# Designing an antibody Fv against a DUF424 domain protein

The site on this DUF424 domain-containing protein from Methanomicrobiales posed a mixed chemical problem. It presented a strand with backbone groups available for hydrogen bonding, a spread of nonpolar side chains, and acidic and basic residues close together. A binder had to cover the nonpolar surface without leaving polar groups buried and unpaired. All structures and outcomes described here were computed, and none was measured.

Target sequence: MLLRIHRSAENREVVGICDRELVGKTLNEGPVSISITSAFFGDTPASEEEIRRALDTSDNITMFGERCITLAIEHGAIDRESCKFVEGIPYATIIRL

Starting design: VH: QVQLVESGGGVVQPGRSLRLSCAASGFTIGDYNLHWVRQAPGKGLEWVAVIDEFDVFKYSVDSVKGRFTISRDNSKNTLFLQMNSLRAEDTAVYYCAKASRTSLLSIYLSVWGQGTTVTVSS VL: QSVLTQPPSVSAAPGQKVTISCSGSSSNIGRYAVSWYQQLPGTAPKLLIYDNNKRPSGIPDRFSGSKSGTSTTLGITGLQTGDEADYYCGTGLDSPYRWVFGGGTKLTVL

Structure prediction before any mutation:
């Protein structure tokens, strides 16, 4: 799993988490198109502990893939009902406060 | 001075394609979420599509699904809307707009272009 | 059939006050801040109110916004003939990126 933390131009923390094998894919389903880029998600592996820490400390998180979504559900950061799918791949966006 | 200028509108037959451009000045287009909004003659505003500041998400309204593609070229500071398989109901003025935020849930369309007209008729 | 419901029209005399309502749900107005847009005849929309009740530079204080639950209201006092326009509420919809407008309200100044 990959983890990368960004600062937006409006000085907001934005976190990308994804399964490694998804990087480089463009996924399309109906009105949505998603590009899973190394520019956003990085190329550095992260431990499950690092990902759990990001889930606890960040308020703007974008996640793609079976492994990272399963970890987020088990951690209680999201529920199964809040997950979306594109080409059978689960994803979620977490916004708090 | 912040500005958006649309171009590429015209009169076309159903089933044809058009590409709209939206040139930005006074800000870096890659730093913001960008939208297309349209208005059919005598009708209200309809949101059409968004591209996020990281080029990860592109969303469109269901009525244009599979036909319209939003994109941008940061080196030219320009937003695009590729419109394929055009229909009479796509006839509208098309605006581009820049989103701004004061918080994660406080988003607004702060800057608008003047629009470009697309007419789809036989 | 907009997700956000506005009255189709309102009218009042110069110098009077009007309010324009916009009703939504917990997934839009109930969650996201509201903005209002003015469209003068033959022109592009422009931002009038943001963050529920804030005015951008250049918008006079006779324009105001408020929000309660899943409803929002634009108030205009001291009506002028130049205020004759279409007014739209707008907000986020069920994701951090998607957007929705109300159906619009035509203001006529008698």

Binder residues carry the prefix VH or VL, and unprefixed residues belong to the target. Numbering is sequential along each chain rather than by an antibody scheme. Initially, CDR-H2 paired with the target backbone at S33 and S35, while CDR-H3 reached E10 and I95. Each step applied one or more swaps to the working design, the best one so far.

1. VH F54L replaced a CDR-H2 ring that rested against H6, V14 and F40. The variant was predicted to bind far worse and was dropped. It could not be placed reliably on the target, suggesting that leucine's nonpolar character was no substitute for a broad, flat ring.

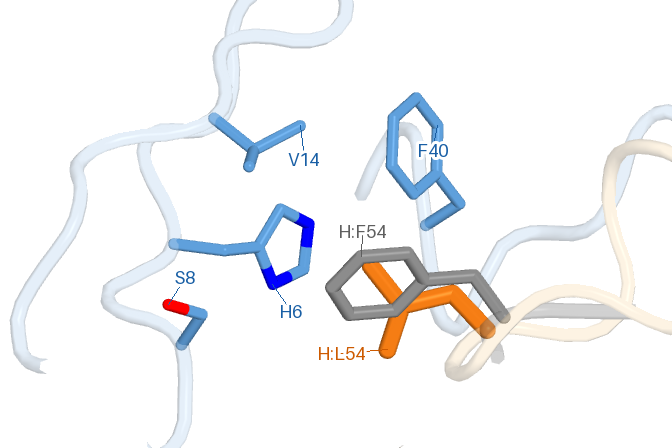
VH F54L near H6, S8, V14 and F40, with the old side chain gray, the new one orange and target residues blue. The close-ups each come from a single predicted structure, whose polar contacts are dashed; the text goes by what most predictions agree on, which may be fewer bonds.

2. VH S100N enlarged a CDR-H3 serine that only grazed E10. The swap was predicted to be neutral, and serine stayed. Asparagine made equally slight contact, apparently adding nothing in this setting.

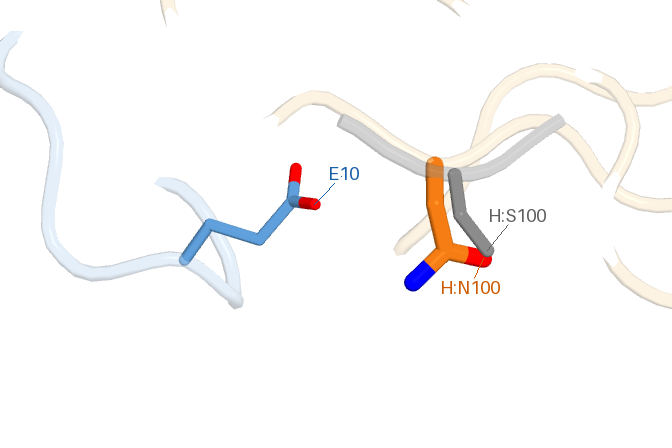
VH S100N beside E10.

3. VH F57W, VH S100G and VH L104I came together. The phenylalanine had contacted I34, T62, F64 and Y91, the serine had grazed E10, and the leucine had met D59, N60 and I95. Predicted binding was far worse, and the set was discarded. No dependable complex emerged. Tryptophan may have been too bulky, but a loosened or reshaped CDR-H3 could also have been responsible.

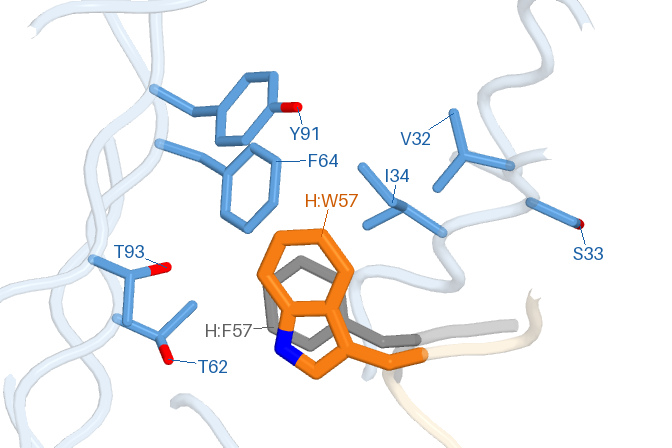
VH F57W among V32, S33, I34, T62, F64, Y91 and T93.

4. VH R101F removed an arginine that held E10 by a salt bridge and a backbone hydrogen bond, while VL P96V replaced a CDR-L3 proline lying against T93 and I95. The pair was predicted to bind better and entered the working design. VH F101 kept the backbone bond and leaned on E10, VL V96 touched I95, and VH E53 gained a salt bridge to R12. Removing a positive charge near R12 may have favored that bridge, although neither swap was tested alone.

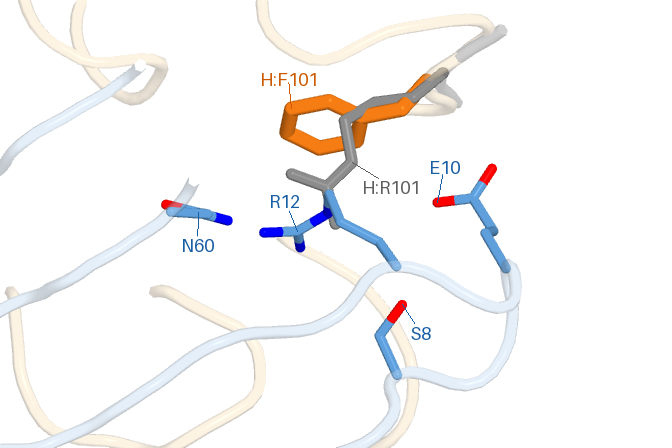
VH R101F with S8, E10, R12 and N60.

5. VH D55L changed a CDR-H2 aspartate in marginal contact with S35. It was predicted to be deleterious and was not kept. Leucine engaged S35 no more closely, so the contacts offered no explanation; aspartate may have supported the loop's turn.

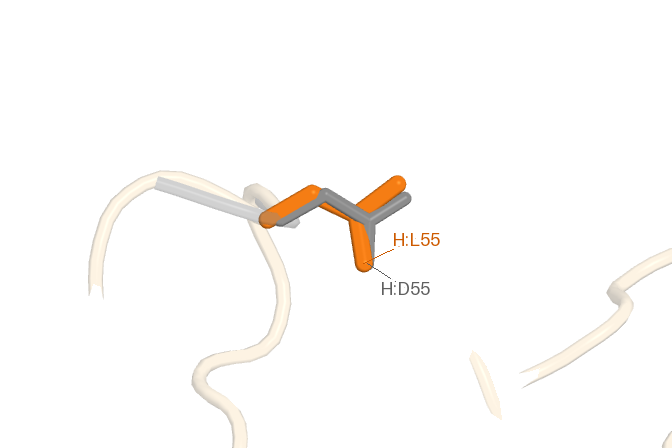
VH D55L, with no target residue near enough to be drawn.

6. VH D31Q altered a CDR-H1 residue resting on A9, and VH S100M replaced the serine at the fringe of E10. This variant was predicted to bind far worse and was set aside. Its position on the target was uncertain, and the cost of losing the short acid could not be separated from that of adding methionine.

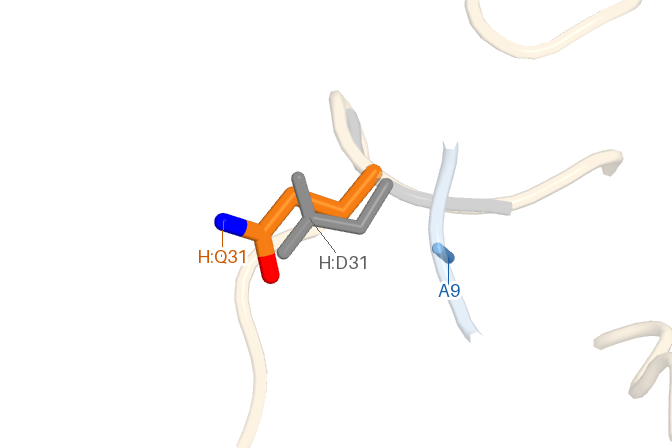
VH D31Q next to A9.

7. VH L34T put a smaller, polar residue at a CDR-H1 position with no persistent target contact. Predicted to be beneficial, it was carried forward. Threonine also stayed clear of the target, while the VH F101 ring now lay against R12 instead of E10. The effect was probably indirect, perhaps through the seating of neighboring loops.

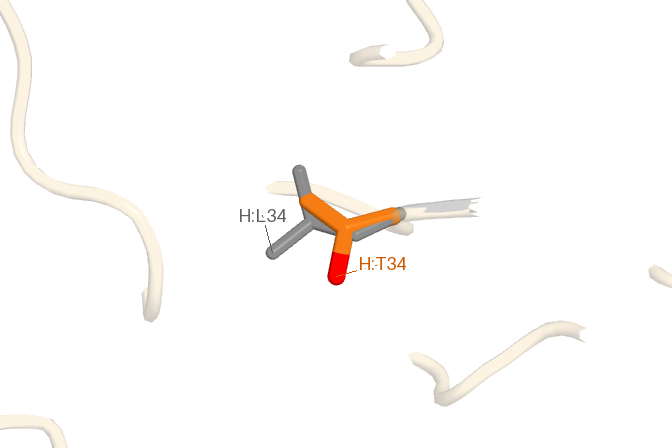
VH L34T, with no target residue in drawing range.

8. VH E53Q neutralized the salt-bridge partner of R12, and VH F101E put an acid in place of the ring against that arginine. Together they were predicted to be strongly deleterious, and neither was retained. VH Q53 only brushed S8 and A9, and VH Y32 shifted from E10 to A9. VH E101 bridged to R12 but lost the backbone bond to E10. Relocating the acid plausibly brought it too near the like charge of E10.

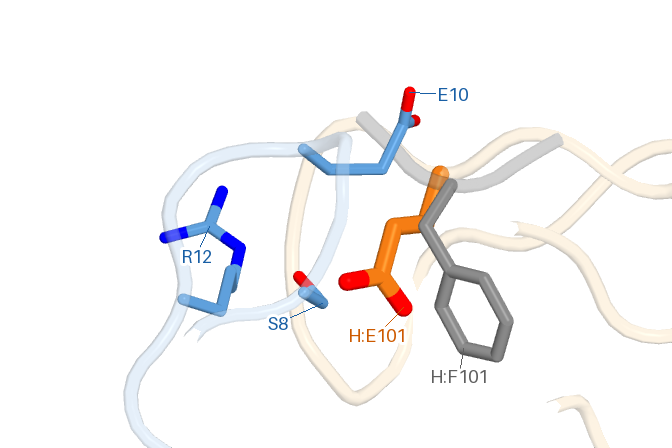
VH F101E with S8, E10 and R12.

9. VH S100R introduced a positive charge where serine had scarcely reached E10. Predicted binding was about the same, leaving the working design unchanged. Arginine did lie against E10 and form a salt bridge, but the cost of desolvating and ordering it may have cancelled the gain.

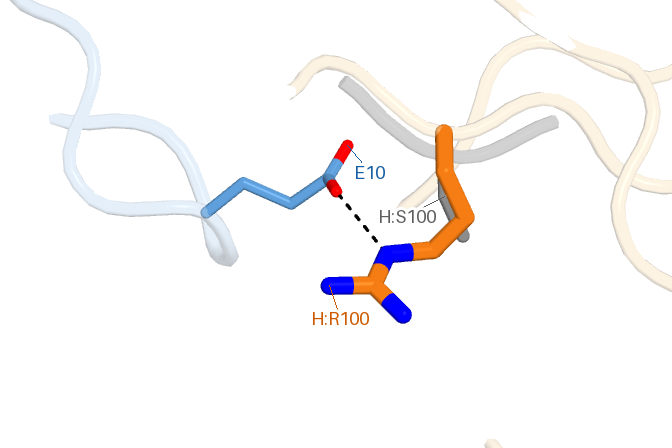
VH S100R beside E10.

10. VH Y32H, VH F101L and VH L104T changed, respectively, a tyrosine against E10, the ring against R12, and the leucine contacting D59, N60 and I95. The combination was predicted to bind far worse and was rejected. VH H32 hardly reached E10, VH L101 kept its backbone bond but leaned on E10, and VH T104 retained only I95. The VH E53 bridge to R12 also disappeared. Smaller side chains seemed to have thinned the interface in several places.

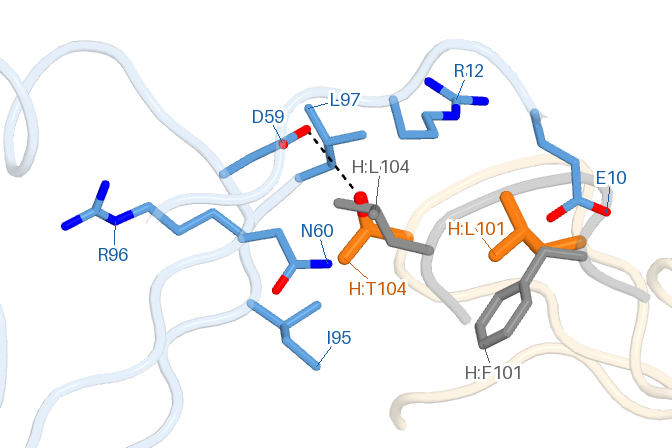
VH L104T and VH F101L with E10, R12, D59, N60, I95, R96 and L97.

11. VH S100L made the serine bordering E10 nonpolar. Far worse binding was predicted, and serine remained. Leucine hardly touched E10, although VL V96 regained a contact with I95 that had lapsed. The contacts did not explain the loss; a branched, greasy side chain may have suited neither the loop nor the nearby carboxylate.

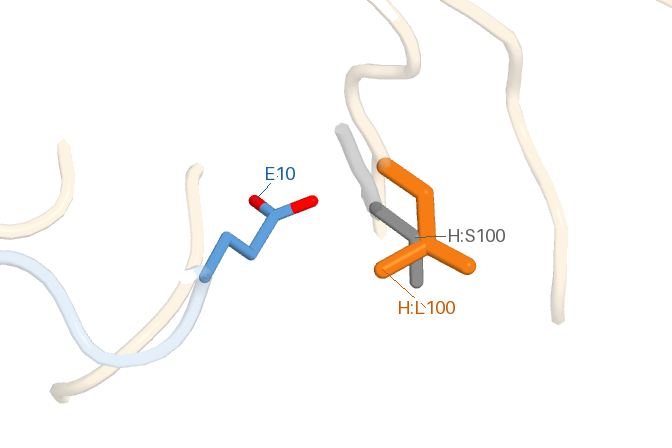
VH S100L beside E10.

12. VH D55H, VH K58L and VH F101H replaced the aspartate near S35, a lysine that touched S33 and paired with its backbone, and the ring on R12. The set was predicted to be strongly deleterious and was dropped. Yet the earlier contacts persisted, and VH H101 added a hydrogen bond to E10. The cause was unclear, though losing VH D55 had also been unfavorable in step 5.

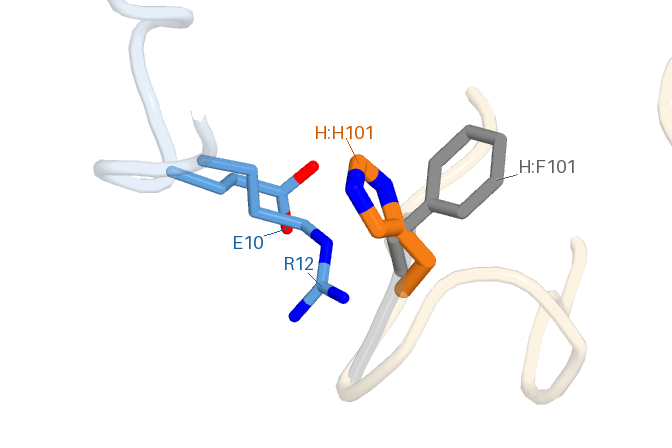
VH F101H with E10 and R12.

13. VH E53W removed the acid paired with R12, while VH F57I removed the ring against I34, T62, F64 and Y91. The result was predicted to bind far worse and was not adopted. No credible binding geometry was found, possibly because a charge pair and a broad nonpolar contact were disturbed at once.

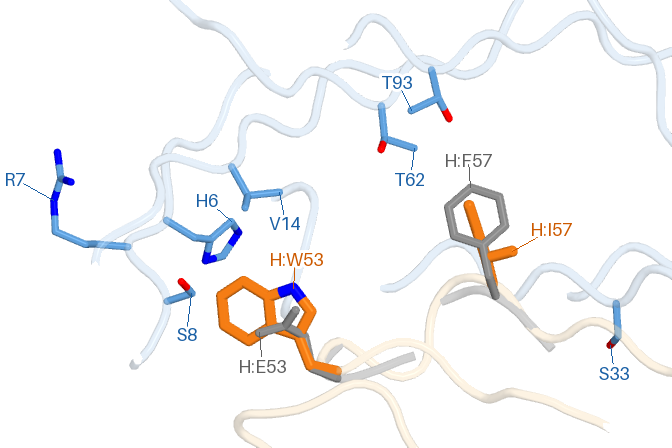
VH F57I and VH E53W with H6, R7, S8, V14, S33, T62 and T93.

14. VH F57G deleted that same ring, and VH S100I replaced the serine skirting E10. These swaps were predicted to be highly deleterious, so the working design stood. The variant had no well-defined placement. Glycine presumably left the patch around F64 uncovered, while isoleucine may have shared leucine's difficulty in step 11.

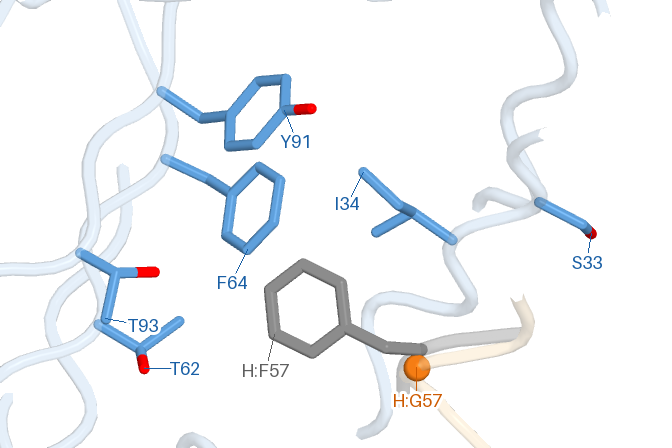
VH F57G, overlaid on the earlier design's pose, with S33, I34, T62, F64, Y91 and T93.

15. VH S100N, VH T102S and VH S103G changed the serine near E10 and two CDR-H3 residues without lasting target contacts. The variant was predicted to bind better and became the working design. VH N100 now pressed against E10 and hydrogen-bonded to it, the other two stayed off the target, and VL D94 gained a backbone hydrogen bond to K84. Because asparagine alone had been neutral in step 2, a more pliable loop or the intervening swaps may have helped it reach E10.

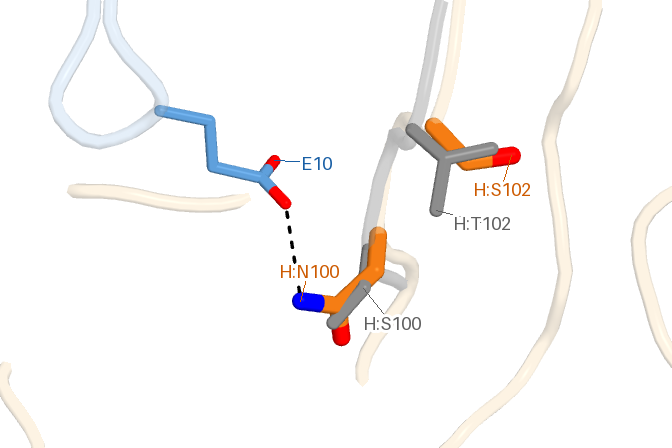
VH S100N and VH T102S with E10.

16. VH F57R placed a charge at the position facing I34, T62, F64 and Y91, VH Y59F removed a hydroxyl from the ring on V32, and VH A99V enlarged a residue just reaching E10. Binding was predicted to be far worse, and all three were discarded. The complex could not be modelled with confidence. Burying arginine against a largely nonpolar patch was a likely, though unisolated, cause.

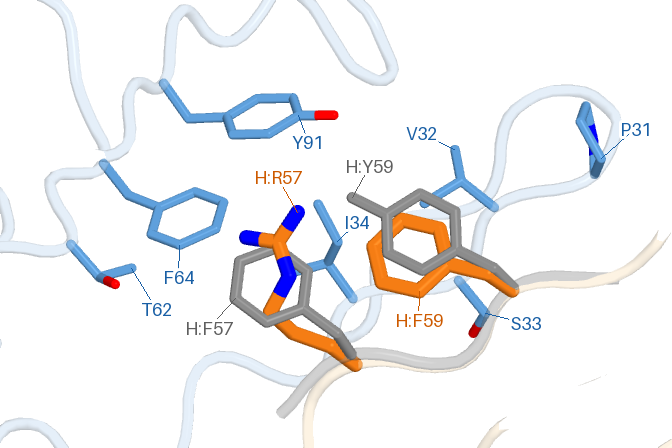
VH F57R and VH Y59F, overlaid on the earlier design's pose, with P31, V32, S33, I34, T62, F64 and Y91.

17. VH F54H exchanged the ring on H6, V14 and F40 for a smaller, polar one. It was predicted to bind worse, and phenylalanine stayed. Histidine kept H6 and F40 but lost V14, and the VL D94 bond to K84 vanished, although VH V56 gained contact with F64 and VH K58 with S33. Alongside step 1, this suggested that a flat ring preserved the binding geometry and a larger, nonpolar ring filled the site better.

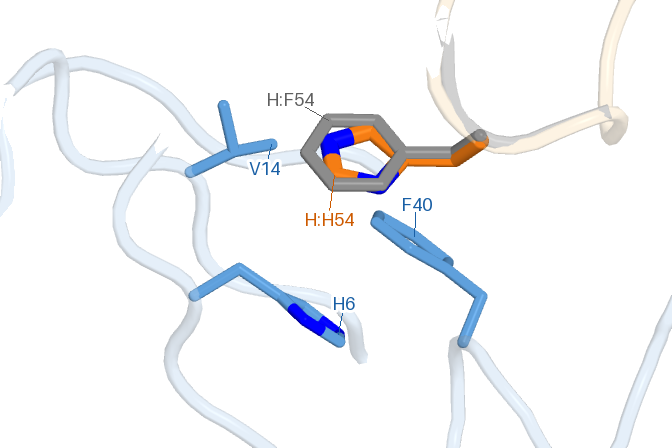
VH F54H with H6, V14 and F40.

18. VH Y59M and VH F101D replaced the rings lying on V32 and R12, respectively. The pair was predicted to be deleterious and was not kept. Methionine still touched V32, and VL V96 picked up I95. VH D101 contacted E10 and bridged to R12 but lost the backbone bond to E10, as glutamate had in step 8, which again appeared a poor exchange.

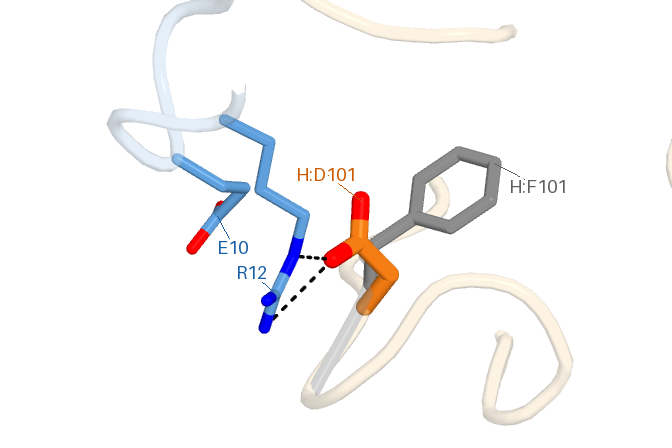
VH F101D with E10 and R12.

The best design overall came from step 15 and carried VH L34T, VH S100N, VH R101F, VH T102S, VH S103G and VL P96V. It was predicted to bind far better than the starting design, with a confidently modelled interface.

Final design: VH: QVQLVESGGGVVQPGRSLRLSCAASGFTIGDYNTHWVRQAPGKGLEWVAVIDEFDVFKYSVDSVKGRFTISRDNSKNTLFLQMNSLRAEDTAVYYCAKANFSGLLSIYLSVWGQGTTVTVSS VL: QSVLTQPPSVSAAPGQKVTISCSGSSSNIGRYAVSWYQQLPGTAPKLLIYDNNKRPSGIPDRFSGSKSGTSTTLGITGLQTGDEADYYCGTGLDSVYRWVFGGGTKLTVL

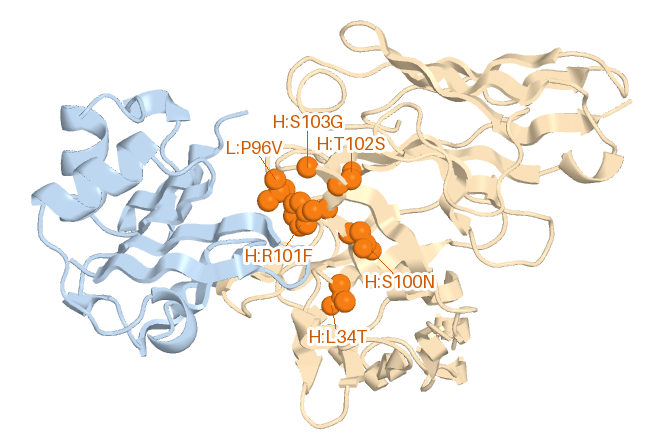
The whole final complex, with the target pale blue, the binder pale orange and side chains that differ from the start as orange spheres.

For this target, the predictions favored a binder anchored by backbone pairing from VH V56, VH K58 and VH S60 to S35, S33 and P31. Alongside it they favored phenylalanine at VH 54, against H6, V14 and F40, and at VH 57, against I34, T62, F64 and Y91, although VH 57 was only ever changed together with other positions. Leucines at VH 104 and VH 105 covered I95 and L97. At the charged patch, the preferred arrangement was an acid at VH 53 paired with R12, phenylalanine at VH 101 with its backbone bonded to E10, and a polar residue such as asparagine at VH 100. Away from close contact, threonine at VH 34 and aspartate at VH 55 were each preferred to leucine.

The clearest things to avoid were leucine or histidine at VH 54 and leucine at VH 55 or VH 100. Combined swaps also argued against replacing VH F57 or VH E53, and against an acid at VH 101. An added salt bridge or hydrogen bond was not in itself a sign of better predicted binding.